Replacements in a minibinder against a phage head-tail adaptor

The target is a bacterial SPP1 family predicted phage head-tail adaptor, or possibly one domain of it.

Target sequence: MKSKKEVMKDLAAKPRRRIVIQKKTSKDENGNQLLDEWGNPDEQWNDWRIIWVERKELFGSEYYAAAQIGEEKTIKFKIRYVTFLEDLNTTDYRIIYKDKEIFDIKDTDSLNDDGMWFIIKAEKSGELDESNS

Starting binder: SEEKREEALRLIRELLPKYMERAWRVLDEGEENGTSRDRTVDQLWGVLQQFEDEVFDILEEKFGPNPVSALRKLLRQQ

Predicted complex (target, then binder):
Amino acid sequence: MKSKKEVMKDLAAKPRRRIVIQKKTSKDENGNQLLDEWGNPDEQWNDWRIIWVERKELFGSEYYAAAQIGEEKTIKFKIRYVTFLEDLNTTDYRIIYKDKEIFDIKDTDSLNDDGMWFIIKAEKSGELDESNS
Amino acid sequence: SEEKREEALRLIRELLPKYMERAWRVLDEGEENGTSRDRTVDQLWGVLQQFEDEVFDILEEKFGPNPVSALRKLLRQQ
């Protein structure tokens, strides 16, 4: 009884932040091919998933190794493994952090901690256009 | 539509017993096997994410390729 209550407290207290994974799609809400103003095929980013992640900065030797090749801005998002994460790739998916920051996915690794964790390496590439402009 | 909204909510509610049972099994098996609290917490996190993934699959099926928007609309109407 107390043991389970303590586990639930730890789950609630775990520092996590929600991110949106956007998926590039060529179809609108009705499943029809998106077209630009000239009738040519088009694409858009759709909010595909909201997931909870732990944001991890690079530290120590990892930071300095990345800095030597200009990748010190890389952020790691640690997520509990779920099957849909295997669909992620660097061209058709991106991450929106804090509803504002765009992160491009650079690499994924599903074998952290006995393969029960998924690591997304990403780098900030921009911000969403200001909604109030 | 209201019909799609009610059907989506019904399907989501039908998932709850399944994932509640999985969460309880994680807790029970963690005590039986001597799993650390941190590892048990991580396993519970996995159960929640799997539940959320199924919810988004339902929303994508019913409302199209923007299931996060559909979820926000559903929560706003509560």
């Amino acid at each position: 009884m107390k043991s389970k209550k303590e586990v639930m407290k730890d789950l609630a207290a775990k520092p996590r932040r929600r991110i949106v994974i956007q998926k590039k799609t060529s179809k609108d809400e009705n499943g029809n091919q998106l077209l630009d103003e000239w009738g040519n095929p088009d694409e858009q980013w759709n909010d595909w998933r909201i997931i909870w992640v732990e944001r991890k900065e690079l530290f120590g030797s990892e930071y300095y190794a990345a800095a030597q090749i200009g990748e010190e801005k890389t952020i790691k998002f640690k997520i509990r493994y779920v099957t849909f994460l295997e669909d992620l790739n660097t061209t058709d998916y991106r991450i929106i952090y804090k509803d504002k920051e765009i992160f491009d996915i650079k690499d994924t690794d599903s074998l952290n901690d006995d393969g029960m964790w998924f690591i997304i390496k990403a780098e900030k590439s921009g911000e969403l256009d200001e909604s109030n402009s | 539509s209201e019909e799609k909204r009610e059907e989506a909510l019904r399907l989501i509610r039908e998932l709850l017993p399944k994932y509640m049972e999985r969460a309880w099994r994680v807790l029970d098996e963690g005590e039986e096997n001597g799993t650390s609290r941190d590892r048990t917490v991580d396993q519970l996190w996995g159960v929640l994410q799997q539940f959320e993934d199924e919810v988004f699959d339902i929303l994508e099926e019913k409302f199209g390729p923007n299931p996060v928007s559909a979820l926000r609309k559903l929560l706003r109407q509560q």

All structures and outcomes here are a model's predictions, plausible but untested by experiment.

1. What do E31K and F63W do to the starting binder? Its E31 rests against target K4, while F63 grazes target E29. The mutant scores far below the start, which remains the incumbent, or best design so far. The model cannot place the mutant reliably, so there are no contacts to read, although repulsion between the new lysine and target K4 may contribute.

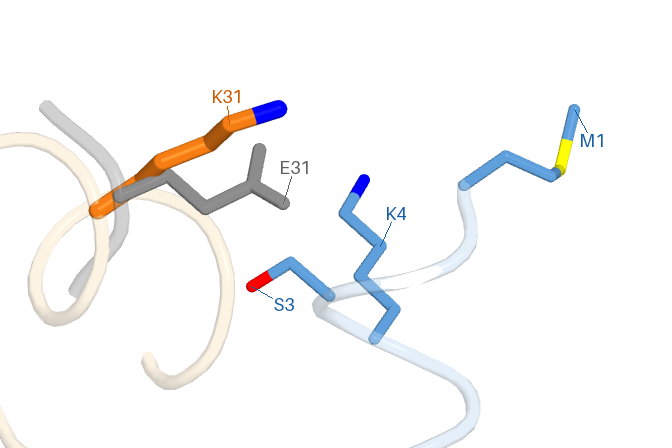
E31K, overlaid on the earlier design's pose near target M1, S3 and K4, with the old side chain gray, the new one orange and target residues blue. The close-ups each come from a single predicted structure, whose polar contacts are dashed; the text counts only contacts that most of the models share.

2. How does the binder fare with L27F, E31Y and V68Y? L27 touches target K4 and V7, and E31 also meets that lysine. V68 lies along target residues D47 to I50, sharing a backbone hydrogen bond with D47. By the model, binding is far less likely, and no dependable complex emerges. One of the added rings may crowd the interface, but the replacements cannot be judged separately.

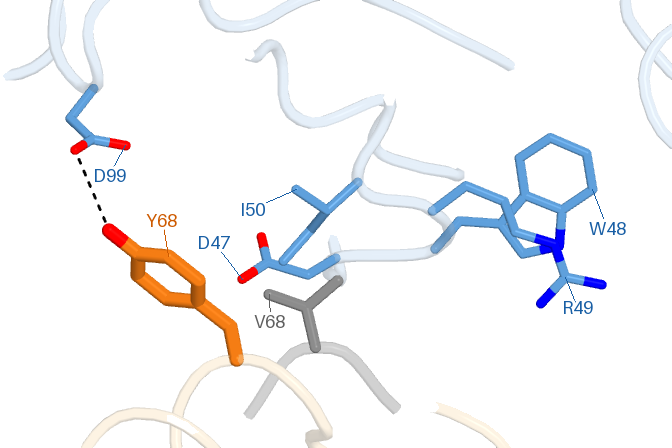
V68Y beside target D47, W48, R49 and I50.

3. What about L27N, D28E and L44F? L27 sits against target K4 and V7, D28 forms a salt bridge with target K4, and L44 touches target L11. This mutant also scores far below the incumbent. Its placement is uncertain, so any cause is a guess: a polar asparagine or a bulky ring might suit this largely nonpolar patch poorly.

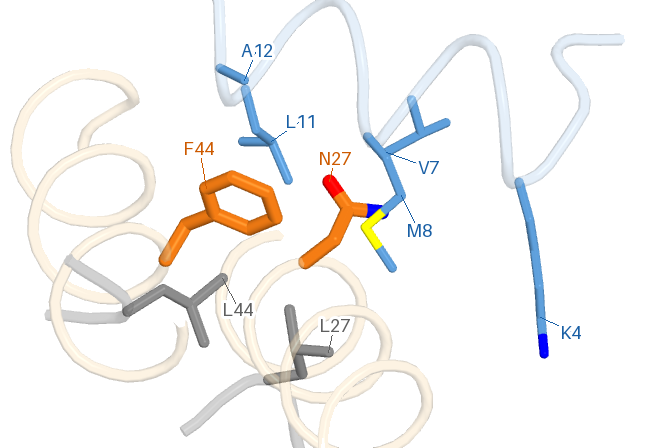
L44F and L27N with target K4, V7, M8 and L11.

4. What follows from D57S and E60H? Both binder acids form salt bridges with target R49, and E60 hydrogen bonds to target W48. The mutant scores about level with the incumbent and is not kept. S57 hydrogen bonds to target R49, while H60 finds no lasting partner. These salt bridges appear dispensable, perhaps because water competes well for the charges.

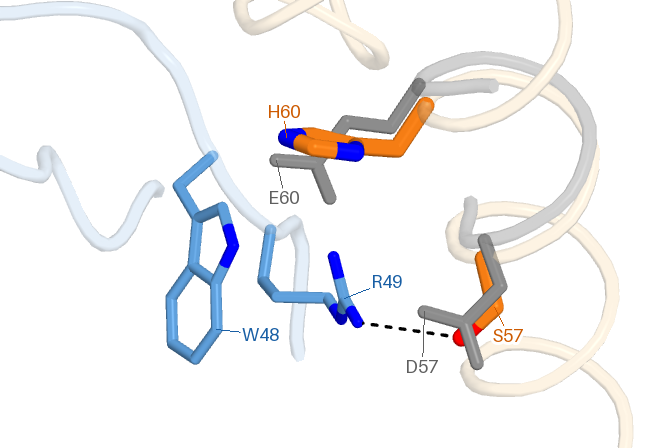
D57S and E60H near target W48 and R49.

5. What does D53N do alone? D53 forms a salt bridge with target R49 and lies against target V82 and F84. The mutant scores above the incumbent and takes its place. N53 keeps the nonpolar contacts and hydrogen bonds to target R49. A neutral amide probably costs less than a charged acid to shield from water beside those hydrophobic residues.

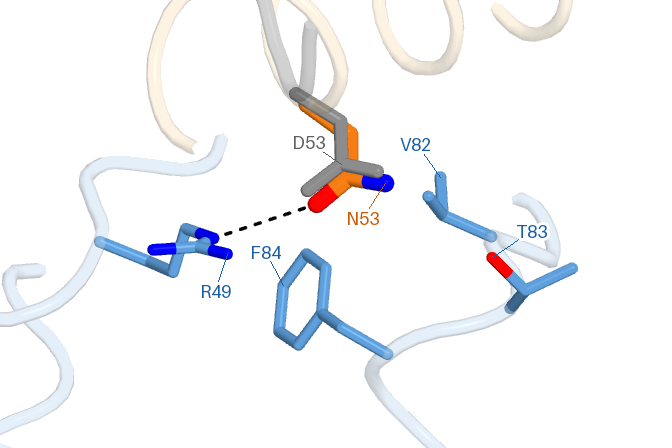
D53N among target R49, V82, T83 and F84.

6. How do L27F and T40Q affect this design? L27 contacts target K4 and V7, and T40 also touches that valine. The model finds binding more likely, so both replacements carry forward. F27 and Q40 keep the same partners, while binder W45 gains target L11 and binder E31 loses its packing on target K4. The larger side chains may fill the space around target V7 better, though neither can be credited alone.

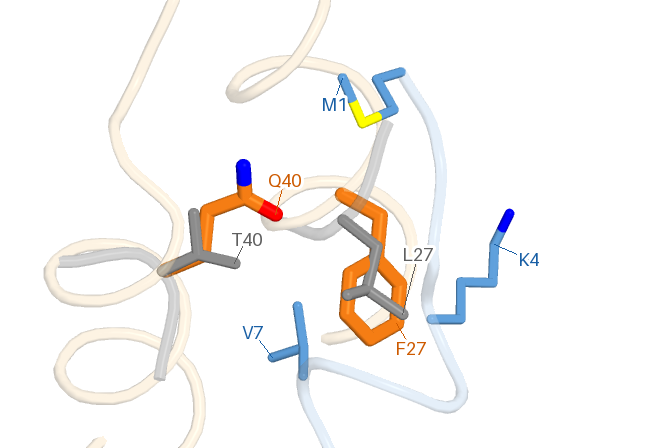
L27F and T40Q with target M1, K4 and V7.

7. What happens with F27M, L48E and E52L? F27 rests on target K4 and V7, L48 just brushes target L11, and E52 forms a salt bridge with target R18. Scoring above the incumbent, this mutant succeeds it. M27 additionally reaches target M8, E48 pairs with target R16, and L52 settles against target W52. Binder L44 shifts from target L11 to V7. Swapping the acid and the leucine plausibly gives each a suitable neighbor, but the gain belongs to the whole set.

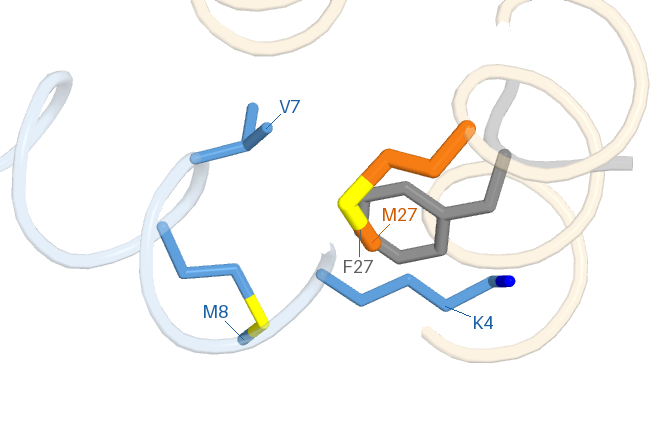
F27M beside target K4, V7 and M8.

8. Where do L44F, L52W and E60M lead? L44 touches target V7, L52 touches target W52, and E60 bonds with target W48 and R49. The mutant is far less likely to bind, by the model. F44 meets target L11 instead, the new tryptophan stays against target W52, and M60 has no stable contact. Binder M27 loses target M8, and binder N53 loses its hydrogen bond to target R49, suggesting that added bulk disturbs the surrounding fit.

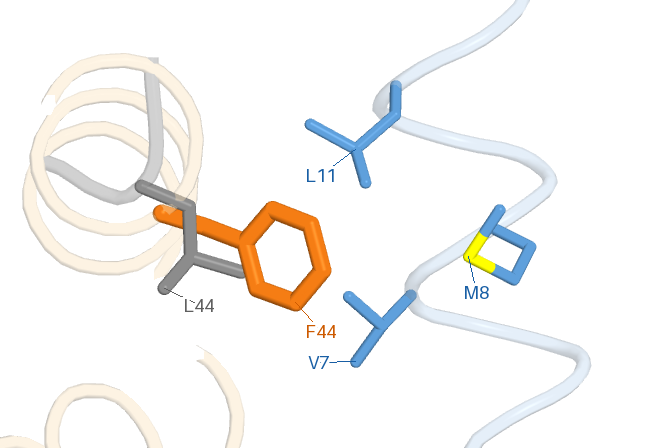
L44F with target V7, M8 and L11.

9. What is the effect of L44A with F63L? L44 contacts target V7, and F63 only skims target E29. The pair scores below the incumbent. A44 scarcely reaches target V7, M8 and L11, and L63 holds no steady contact. Alanine may leave this hydrophobic patch underfilled, although F63L could share the blame.

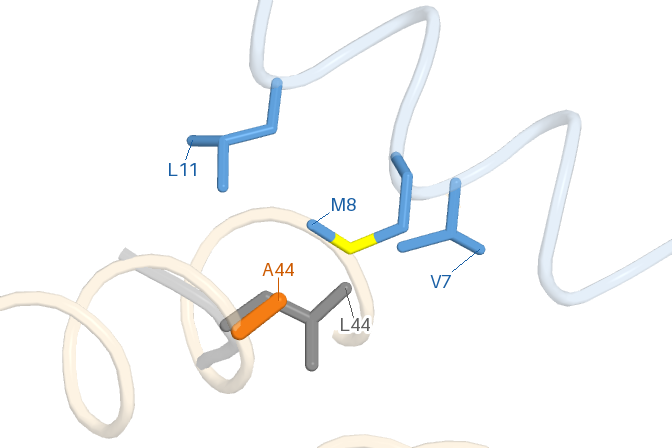
L44A facing target V7, M8 and L11.

10. And L44K by itself? The leucine it replaces lies against target V7. Binding becomes far less likely, according to the model. K44 hardly meets that valine, binder M27 loses target K4 and M8, and binder D28 loses its salt bridge to target K4. A charge is probably costly in this nonpolar spot, with effects that spread to the binder's first helix.

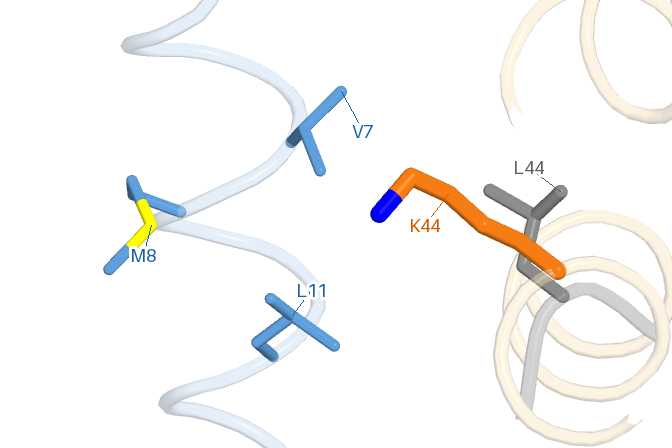
L44K near target V7, M8 and L11.

11. What comes of M27L, which restores the starting residue? M27 touches target K4, V7 and M8. The model rates the mutant about as likely to bind, and methionine stays. L27 keeps target K4 and V7 but misses M8, and binder L44 loses target V7. Methionine's extra reach therefore seems to matter little.

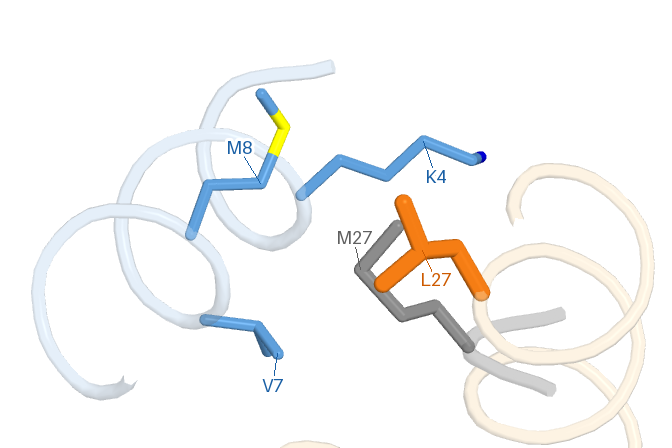
M27L alongside target K4, V7 and M8.

12. How do L44F, E48L and P65E fare together? L44 rests on target V7, E48 forms a salt bridge with target R16, and P65, in a binder loop, touches target E29. They score far below the incumbent. F44 spans target V7 and L11, but L48 has no regular partner, E65 only grazes target E29, and binder M27 and D28 lose their hold on target K4. Crowding, the missing salt bridge and repulsion between acids are all possible causes.

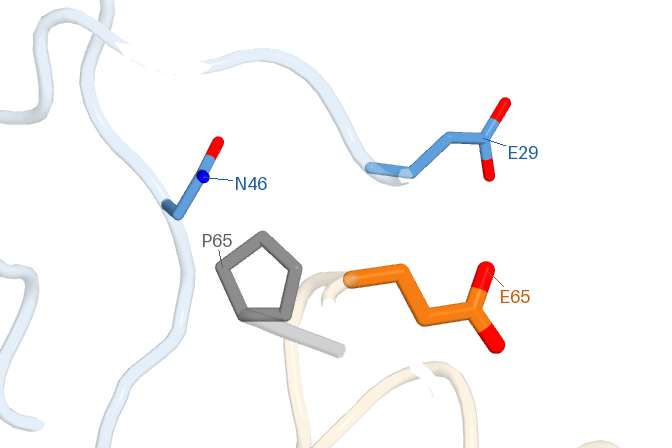
P65E with target E29 and N46.

13. What does L44Y do on its own? The incumbent's leucine contacts target V7. By the model, this mutant is less likely to bind. Y44 reaches target V7, M8 and L11, yet binder M27 loses target M8 and binder R37 no longer packs against target E6. The ring seems to make its wider contact at its neighbors' expense.

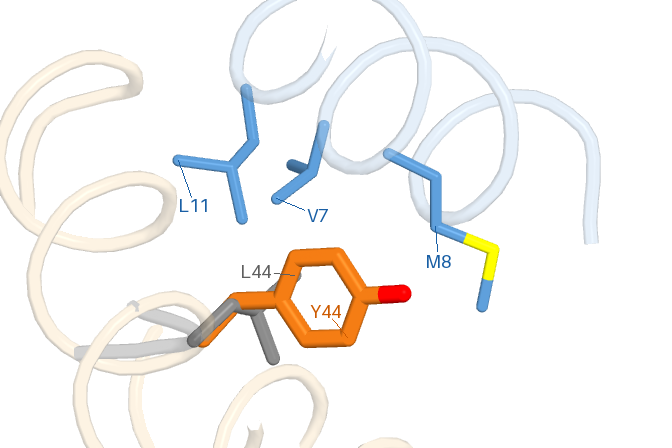
L44Y beside target V7, M8 and L11.

14. What if E60K accompanies P65A? E60 hydrogen bonds to target W48 and pairs with target R49, while P65 leans on target E29. The result scores below the incumbent. K60 makes no persistent contact, A65 touches target N46, and binder D42 loses its salt bridge to target K14. Since E60 was replaced earlier without evident cost, a positive charge near target R49 or a loop loosened by losing proline seems a likelier cause than the acid's absence.

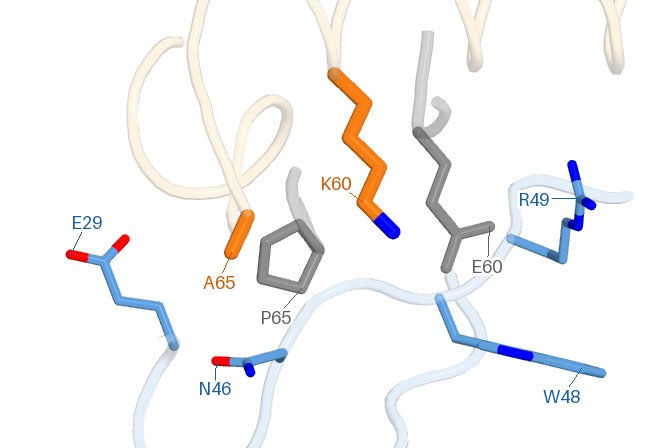
P65A and E60K with target E29, N46, W48 and R49.

15. How does the binder respond to D42Q, E48D and N53W? D42 forms a salt bridge with target K14, makes a backbone hydrogen bond with target R80 and touches target W117. E48 pairs with target R16. N53 hydrogen bonds to target R49 and T83 and lies against target V82 and F84. The mutant scores far below the incumbent. Q42 retains only target W117, the shorter D48 loses target R16, and W53 spreads over target I21, W48, R49, I51, F84 and L85. That broad packing apparently cannot make up for the lost polar bonds.

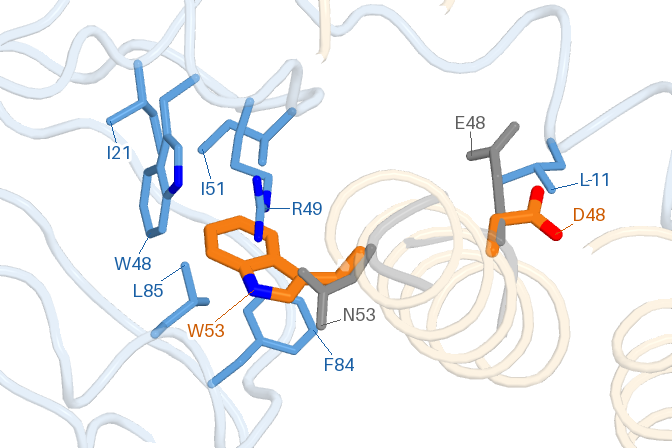
N53W and E48D with target L11, I21, W48, R49, I51, F84 and L85.

16. What results from L44I and F56Y? L44 touches target V7, and F56 lies on target R49 and I50. The model judges binding less likely. I44 shifts to target M8 and L11, while Y56 keeps its packing and adds a hydrogen bond to the backbone of target I50. Hydrogen bonds from binder N53 to target T83 and from binder N66 to target N46 disappear, which may outweigh the new one.

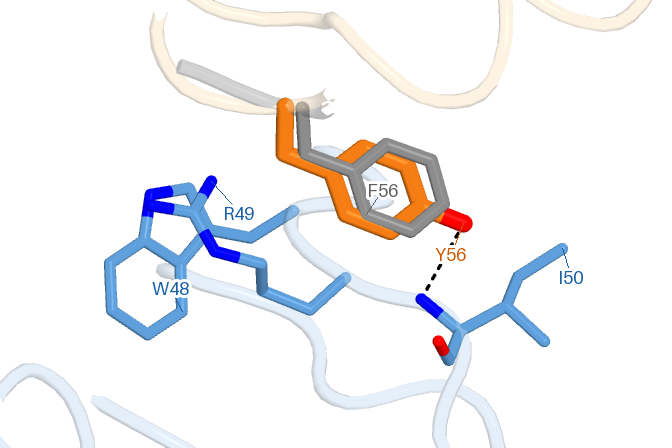
F56Y near target W48, R49 and I50.

The best design overall is the seventh mutant, which scores far above the start and differs from it by L27M, T40Q, L48E, E52L and D53N.

Final binder: SEEKREEALRLIRELLPKYMERAWRVMDEGEENGTSRDRQVDQLWGVEQQFLNEVFDILEEKFGPNPVSALRKLLRQQ

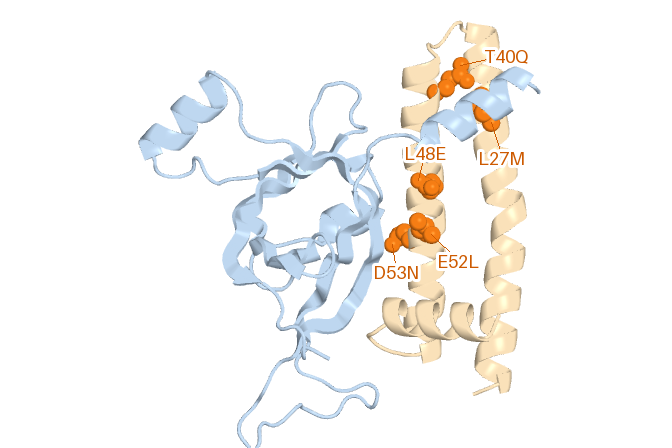
The final complex, with the target pale blue, the binder pale orange and side chains that differ from the start as orange spheres.

What does this target want from a binder? The predictions favor moderately sized nonpolar side chains against target V7, M8 and L11. Binder position 44 does best with leucine: lysine and tyrosine each score lower alone, as does every combination containing alanine, isoleucine or phenylalanine. Position 27 is more forgiving, with leucine and methionine about equal.

Along the binder's second helix, the predictions favor asparagine at 53, beside target V82 and F84, the only gain traced to a single replacement. Glutamate at 48 facing target R16, leucine at 52 against target W52, and aspartate at 42 facing target K14 have support only from combined replacements. Binder V41, W45 and Q49 also carry the modelled interface, though they are never varied, and V68 pairs with the target's strand at D47.

The acids at binder positions 57 and 60 look less important. The predictions argue against a positive charge or an aromatic ring at 44, and against large side chains that gain contacts while displacing those of their neighbors.